Designing a minibinder for a cupin domain-containing protein

A tryptophan set in a loop marks this site on the target, a cupin domain-containing protein from Hyphomicrobiales. The binder is a helical protein of 92 residues. All structures and binding outcomes described here are computed, and none comes from an experiment.

Target sequence: MTAAPAASDRKASFMRPDQMPSVDRGGGNRTIPLVTRATGSQQMLTGMTMIGPGSAIPWHYHDCEETVLVLEGEGFAEVGDEVHPVKPMDATWIPSNLPHRFRNGSSEKPLKIFWVYASVDATRTMVETGETRPVSAEHAKKSA

Starting binder: SEIEELAEKILNIMRKYAGKKNRPLLFKLAGKLVAKYFRKRYGRKARKEDVREAARNLFIFWLSRGKRMSFEEAKRELAKKIEKALRRLAAQ

This is the structural model for those sequences.
Amino acid sequence: MTAAPAASDRKASFMRPDQMPSVDRGGGNRTIPLVTRATGSQQMLTGMTMIGPGSAIPWHYHDCEETVLVLEGEGFAEVGDEVHPVKPMDATWIPSNLPHRFRNGSSEKPLKIFWVYASVDATRTMVETGETRPVSAEHAKKSA
Amino acid sequence: SEIEELAEKILNIMRKYAGKKNRPLLFKLAGKLVAKYFRKRYGRKARKEDVREAARNLFIFWLSRGKRMSFEEAKRELAKKIEKALRRLAAQ
């Protein structure tokens, strides 16, 4: 591993989602990674996920904090044993190691969310399989 | 009670789940225990998907709250959750 470049030598990155590939996550979900290690990030990952009608992100947890902002649609933030309706501009903060998922409340419209993980090395552990993988590895799947 | 005995077995599985080895098998084993007890109590098989959902909800409880409780407190709370899960399965 190499040392991070000095702050004065780093350049900003610009991501335009309508010009970027998405990753098919299965189950009616697609993800567009935005801020990644490849964009120069050292402390966070961000991205957008489109949860199809009638679909949900499977139950999982991370080894870091996460925040989620709803961009479009309506649904539910299911965090631990709590269920909260969510709509555009609602934000959810999720501490590390707390199981959660986002579920689309519509059979007709997508639920679009923007998320931030507080680590470029964030992992995702699936509750039902116990499998843990780096988030970056899940977003490296070929685009559909 | 039989429910508390089941809760103890599942709690021991959940504690092994924290060790990060064989997690998928441990999750499946917990589900099989729920399904076995359901069949004994209600005389019919629960659907696989419903059993999986029940087991998932038990693990969500443990991961979110139960692992920070004492063993006896976690067992008592898990027994309540198992009873609720069994009633939900019976309603399906």
């Amino acid at each position: 591993m190499t040392a991070a470049p000095a702050a004065s030598d780093r350049k900003a990155s610009f991501m335009r989602p309508d010009q970027m590939p998405s990753v098919d996550r299965g189950g009616g979900n697609r993800t567009i990674p935005l801020v990644t290690r490849a964009t120069g990030s050292q402390q966070m990952l961000t991205g957008m996920t489109m949860i199809g009608p009638g679909s949900a992100i499977p139950w999982h947890y991370h080894d870091c904090e996460e925040t989620v902002l709803v961009l479009e649609g309506e649904g539910f933030a299911e965090v631990g044993d709590e269920v909260h309706p969510v709509k555009p501009m609602d934000a959810t903060w999720i501490p590390s190691n707390l199981p959660h998922r986002f579920r689309n409340g519509s059979s007709e419209k997508p639920l679009k969310i923007f998320w931030v993980y507080a680590s470029v090395d964030a992992t995702r552990t699936m509750v039902e399989t116990g499998e843990t993988r780096p988030v970056s590895a899940e977003h490296a799947k070929k685009s559909a | 009670s039989e429910i508390e005995e089941l809760a103890e077995k599942i709690l021991n599985i959940m504690r092994k789940y924290a060790g990060k080895k064989n997690r998928p098998l441990l999750f499946k084993l917990a589900g099989k225990l729920v399904a076995k007890y359901f069949r004994k109590r209600y005389g019919r098989k629960a659907r696989k998907e419903d059993v999986r959902e029940a087991a998932r909800n038990l693990f969500i409880f443990w991961l979110s709250r139960g692992k920070r409780m004492s063993f006896e407190e976690a067992k008592r709370e898990l027994a309540k959750k198992i009873e609720k899960a069994l009633r939900r399965l019976a309603a399906q």

Each round makes one or more replacements in the reference, meaning the best design so far, and compares the result with it. Replacements are always in the binder.

1. Q: Binder I60, in helix 3, rests against target W59, G80 and P99. Does I60V improve predicted binding over the reference? A: No, predicted binding is on a par, and I60 stays. Valine reaches the same three residues, so isoleucine's extra carbon appears dispensable.

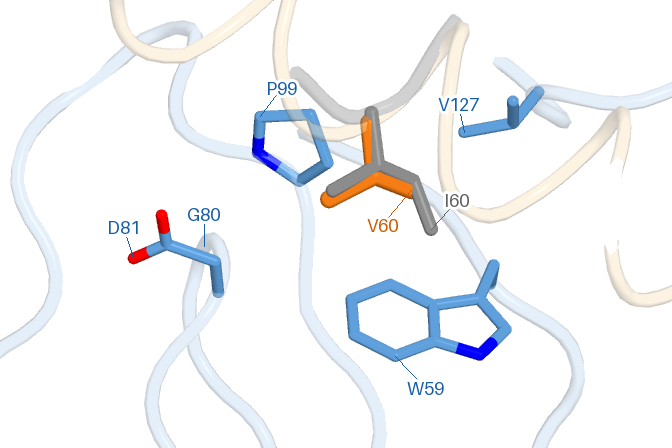
I60V is shown with the old side chain in gray, the new one in orange, and target W59, G80, D81, P99 and V127 in blue. Throughout, dashed lines are the polar contacts of just the one model drawn; only those that persist from model to model count as bonds in the text.

2. Q: I60N puts an amide where isoleucine meets target W59, G80 and P99. Does the variant gain or lose predicted affinity? A: It loses predicted affinity. No reliable bound arrangement emerges, so its contacts are unknown. A polar group probably suits the tryptophan and proline rings less well than a hydrocarbon does.

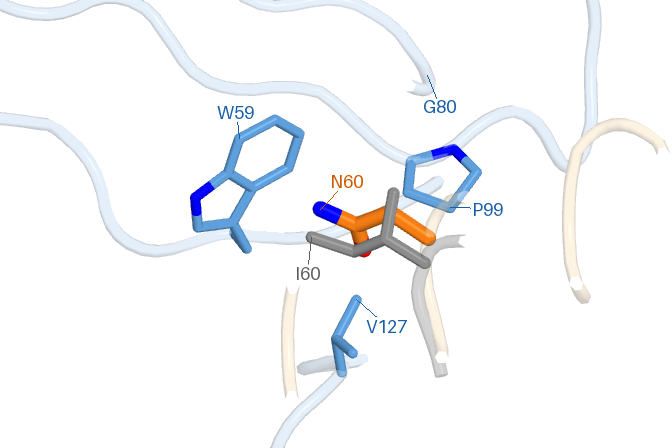
I60N is shown with target W59, G80, P99 and V127.

3. Q: Binder Y17, in a loop, hydrogen-bonds to the backbone of target V127. R23, in helix 2, meets target G130, and I60 covers the target's W59 patch. What is the likely impact of Y17Q, R23T and I60L together? A: Negative, by prediction. Q17 makes no lasting contact, T23 only grazes target Y61, and L60 keeps target W59 and P99 but loses G80. Any of these changes could contribute.

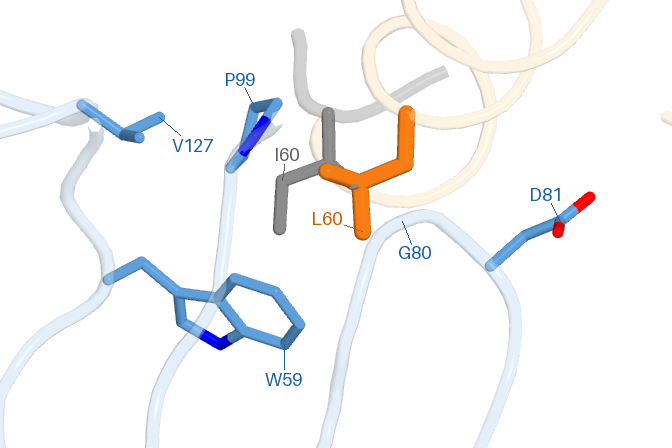
I60L is shown with target W59, G80, D81, P99 and V127.

4. Q: I60F places an aromatic ring where isoleucine touches target W59, G80 and P99. Does it strengthen the modelled hold? A: No, predicted binding gets much weaker. The binder cannot be placed with confidence. Since valine is tolerated, a plausible explanation is that phenylalanine is too bulky for this spot.

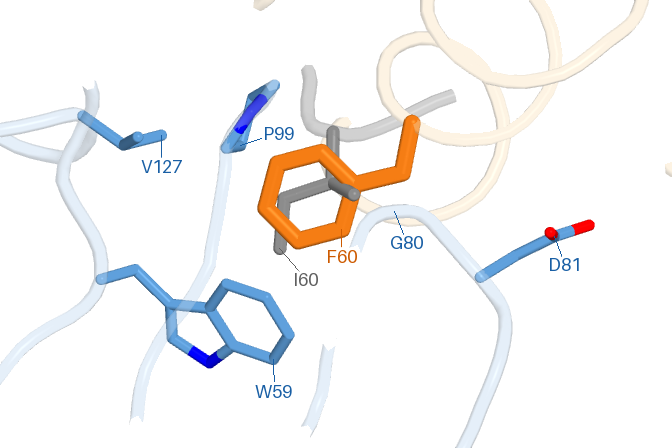
I60F is shown with target W59, G80, D81, P99 and V127.

5. Q: Binder R39, in helix 2, has no consistent partner on the target. Would the charge reversal R39E be an upgrade? A: Yes, a predicted upgrade, and it becomes the reference. E39 also lacks a partner, but binder K20 now lies against target T125 and G130 and hydrogen-bonds to T132. The benefit seems indirect, perhaps through a shift in how the binder sits.

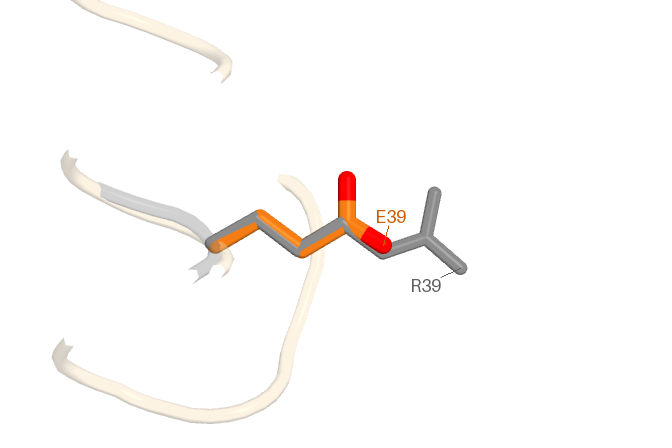
R39E is shown with the old binder laid onto the new pose and no target residue near enough to draw.

6. Q: Binder F61, in helix 3, just brushes target D81. Does F61H improve predicted binding? A: No, predicted binding declines sharply. Histidine has no stable contact with the target, while binder K20 loses target T125 and binder R23 loses its packing against V127 and E128. These distant losses suggest that phenylalanine supports the binder's shape or orientation.

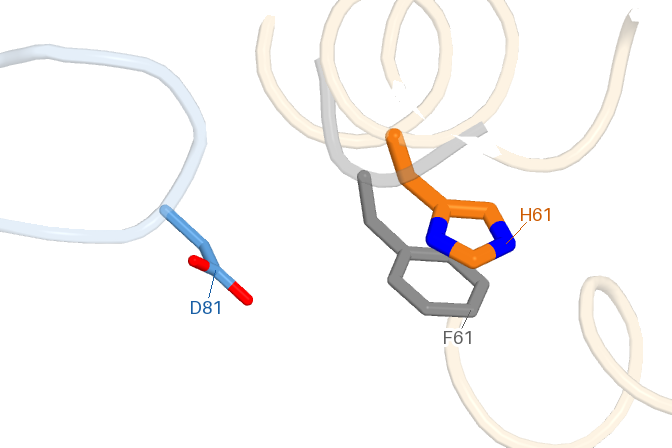
F61H is shown with target D81.

7. Q: F61S puts a small polar residue in place of that same ring at the edge of target D81. Is affinity expected to rise or fall? A: It is expected to fall. Serine still grazes D81, and binder I60 gains target V127, but binder K20, R23 and R56 lose packing against target T125, V127 and W59, respectively. A structural role for F61 again seems likely.

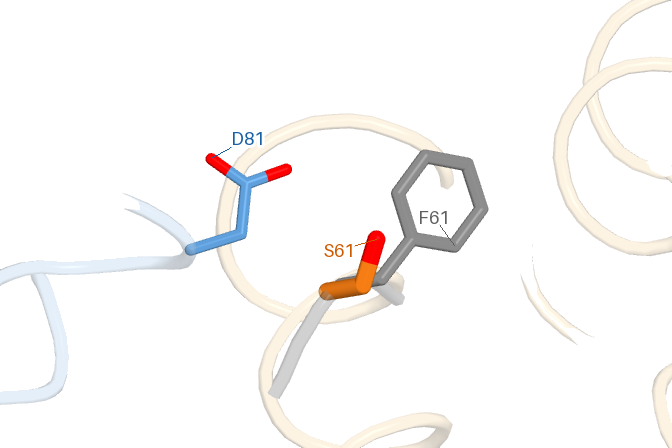
F61S is shown with target D81.

8. Q: Binder F59, in helix 3, leans on target V127. How would you describe the impact of F59Y? A: Negative, according to the prediction. Tyrosine still meets V127, so the contacts do not explain the decline. Its added hydroxyl may be awkward to accommodate in nonpolar surroundings.

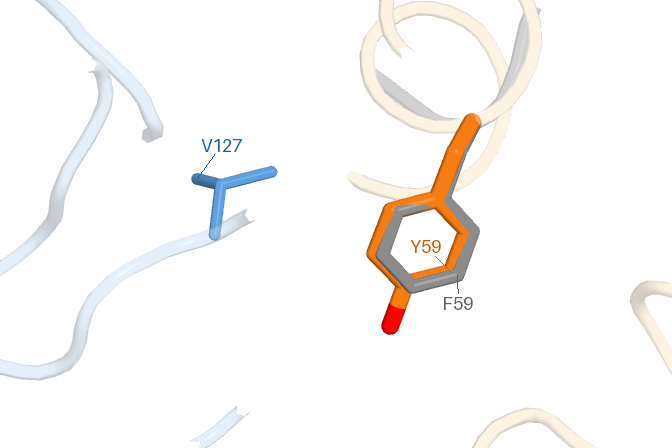
F59Y is shown with target V127.

9. Q: F59S removes the ring that rests on target V127. Does it strengthen the binder's hold? A: No, modelled binding gets far weaker. Serine hardly reaches V127, and binder K20 loses target T125, G130 and the hydrogen bond to T132. Position 59 probably needs some hydrophobic bulk to keep this region seated.

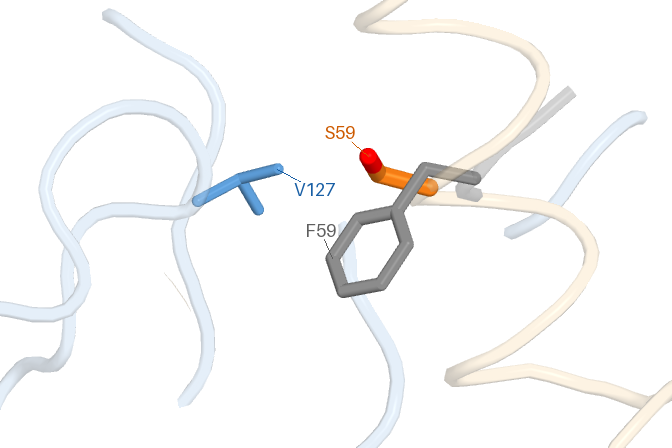
F59S is shown with target V127.

10. Q: In the reference, binder Y17 no longer has a regular target partner, F59 meets target V127, and I60 meets target W59, G80 and P99. Would swapping in Y17L, F59L and I60V be an upgrade? A: Yes, a computed upgrade, and all three join R39E in the reference. L17 has no steady partner either, while L59 and V60 keep their predecessors' contacts. Binder L63 gains target V127 as binder F27 leaves it, K20 loses target T125, and binder R56 is no longer near the like-charged target R101. Repacking and reduced repulsion may both help, but this round cannot assign the credit to one replacement.

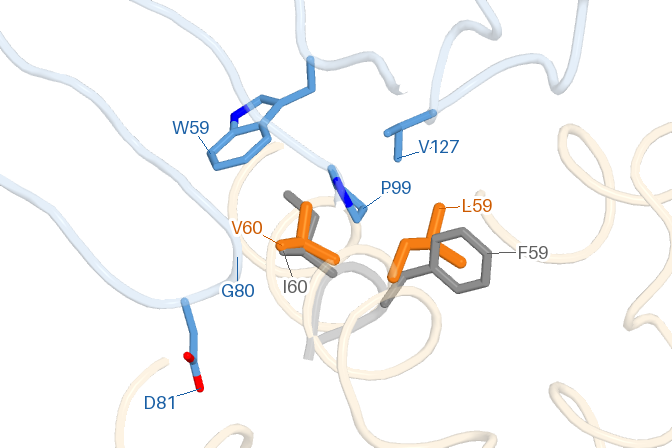
I60V and F59L are shown with target W59, G80, D81, P99 and V127.

11. Q: Binder L59 sits against target V127. Does restoring the ring with L59F improve on the reference? A: No, predicted binding declines. F59 still meets V127, but binder F27 takes over from L63 on that valine, and binder R56 again approaches target R101. This reversal isolates a benefit from leucine, probably because it allows its neighbours a better arrangement.

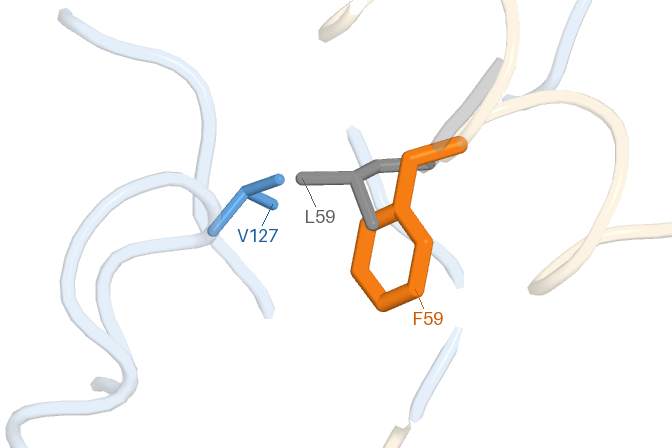
L59F is shown with target V127.

12. Q: Binder R56, in helix 3, lies against target W59 and forms a salt bridge with E128. Does R56N gain or lose affinity? A: It gains predicted affinity and is carried forward. Asparagine keeps the W59 contact and hydrogen-bonds to E128, while binder R52 now packs against E128 as well. A shorter, neutral side chain may satisfy the glutamate without bringing positive charge toward target R101.

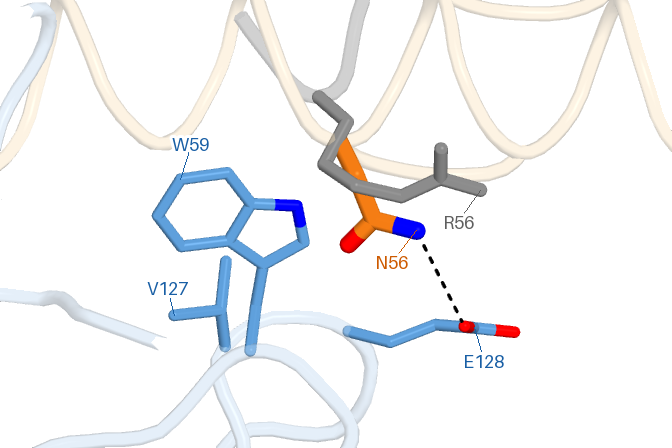
R56N is shown with target W59, V127 and E128.

13. Q: Binder R65, in helix 3, forms a salt bridge with target D81. What impact would you expect from R65P? A: The predicted impact is strongly negative. Proline touches target N97 and L98 instead. Binder N56 loses its hydrogen bond to target E128, and L63 loses target P99. Both the missing charge and proline's tendency to distort helices are plausible causes.

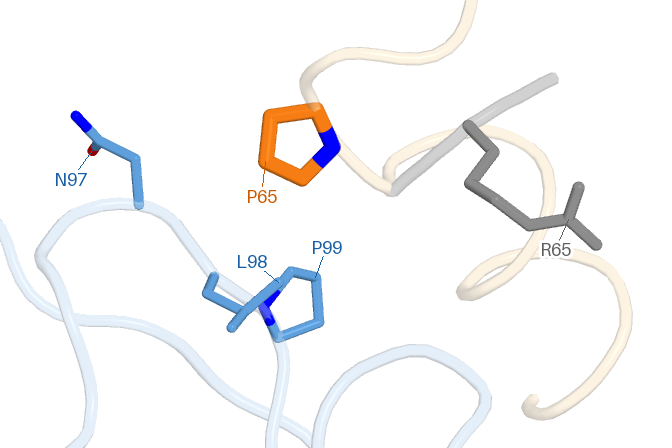
R65P is shown with target N97, L98 and P99, with the old binder laid onto the new pose.

14. Q: Binder E53, in helix 3, forms a salt bridge with target R101 but also lies near the negative target E78. Does E53Y strengthen the hold? A: No, predicted binding gets weaker. Tyrosine makes only glancing contact with R101. The salt bridge is apparently worth more than relief from the nearby like charge.

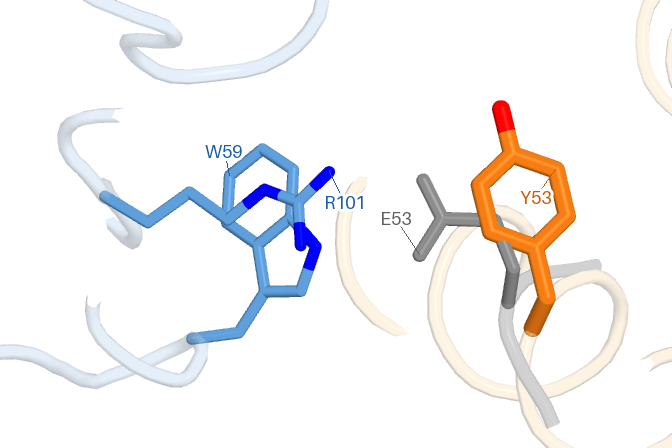
E53Y is shown with target W59 and R101.

15. Q: Binder R23 now hydrogen-bonds to target Y61 and the V127 backbone while lying along V127, T129 and G130. Binder R52 (helix 3) and K81 (helix 4) pack and form salt bridges with target E128 and D81, respectively. Would R23L, R52K and K81R together be an upgrade? A: No, a large predicted downgrade. L23 touches V127 and G130 without hydrogen bonds, K52 scarcely reaches E128, and binder N56 loses its bond to E128. R81 retains the salt bridge. The lost polar contacts probably matter, though their shares cannot be separated.

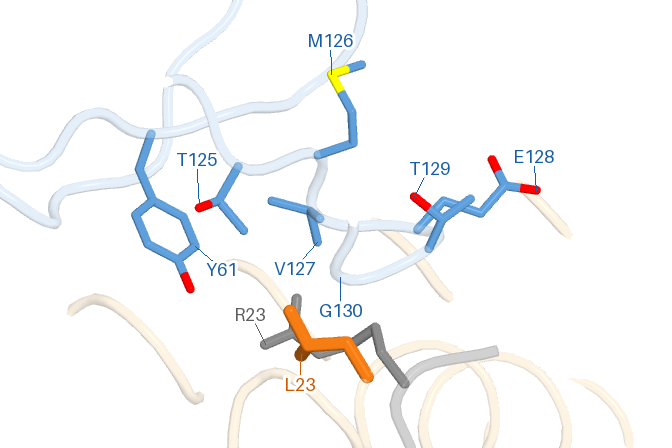
R23L is shown with target Y61 and the stretch from T125 to G130.

16. Q: In helix 3, binder N57 skims target W59, binder L59 meets target V127, and R65 pairs with target D81. Do N57I, L59V and R65M together improve binding? A: No, computed binding declines steeply. I57 has no lasting contact, V59 keeps V127, and M65 touches D81 without a salt bridge. Binder N56 loses its bond to target E128, and binder K81 its packing against D81. The lost charge at 65 is a suspect, as with R65P, but is not isolated.

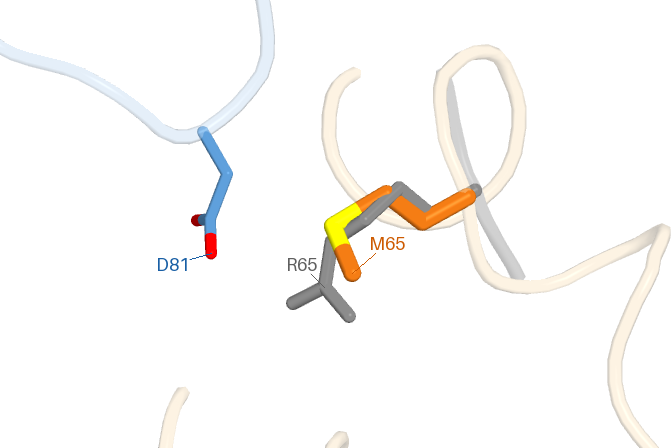
R65M is shown with target D81.

17. Q: Binder N57 makes only slight contact with target W59. Does N57F gain or lose affinity? A: Neither; predicted affinity is about unchanged, and N57 stays. The new ring finds no consistent partner, which suggests that this position is poorly placed to engage the tryptophan.

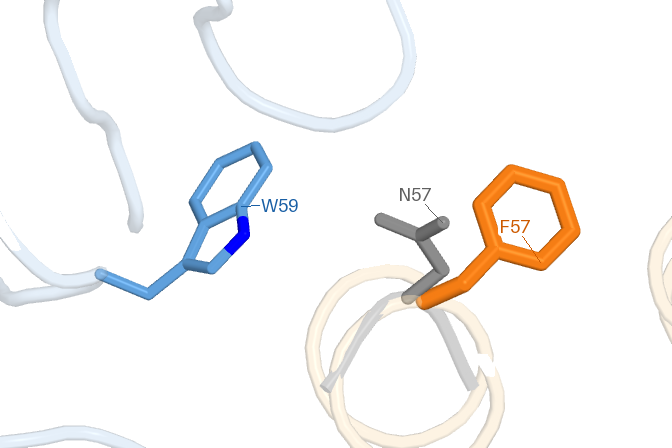
N57F is shown with target W59.

18. Q: Binder R23 hydrogen-bonds to target Y61 and the V127 backbone and rests on V127, T129 and G130. How would you describe the impact of R23W? A: Strongly negative, by prediction. Tryptophan keeps T129 and G130 but loses V127 and both hydrogen bonds. A rigid ring apparently cannot match arginine's flexible reach and multiple hydrogen-bond donors.

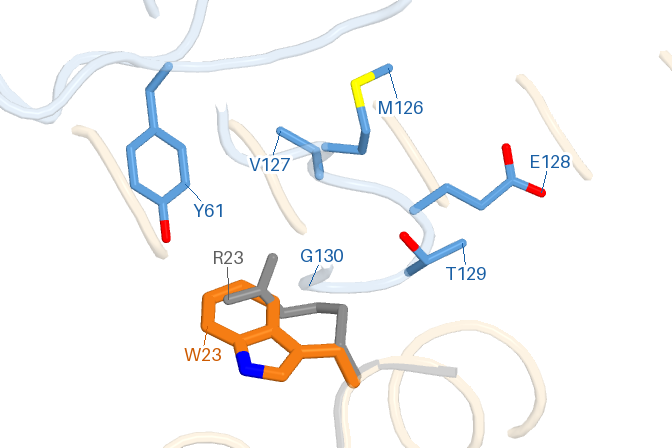
R23W is shown with target Y61 and the stretch from M126 to G130.

The best design is the reference from round 12, carrying Y17L, R39E, R56N, F59L and I60V. It is predicted to bind far better than the start, and its interface is modelled with confidence.

Final binder: SEIEELAEKILNIMRKLAGKKNRPLLFKLAGKLVAKYFEKRYGRKARKEDVREAANNLLVFWLSRGKRMSFEEAKRELAKKIEKALRRLAAQ

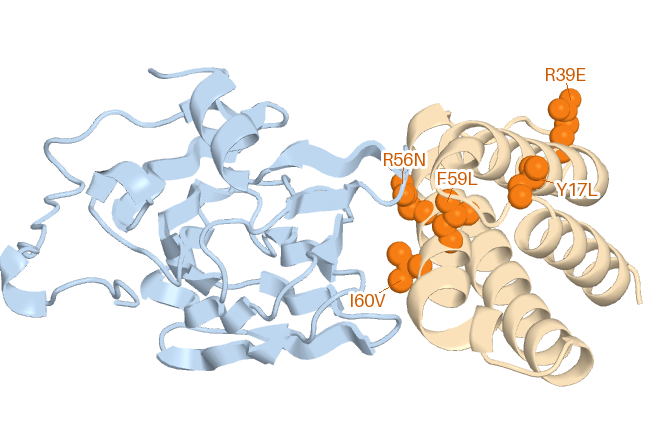
The final complex shows the target in pale blue and the binder in pale orange, with side chains that differ from the start as orange spheres.

The predictions favor modestly sized aliphatic side chains on helix 3: valine or isoleucine at 60 against target W59, G80 and P99, and leucine at 59 against target V127. Binder L63, never varied, spans target P99 and V127.

Around this hydrophobic centre, they favor well-matched polar groups. Arginine at binder position 23 hydrogen-bonds to target Y61 and the V127 backbone, and K20 reaches target T132. Asparagine at 56 shares target E128 with binder R52, glutamate at 53 pairs with target R101, and positive side chains at 65 and 81 meet target D81. Binder E39 and F61 are also favored, despite little or no direct contact.

The predictions argue against asparagine or phenylalanine at 60, aromatic rings or serine at 59, polar replacements at 61, tryptophan at 23 and proline at 65. They also disfavor giving up a salt bridge with no polar contact to take its place.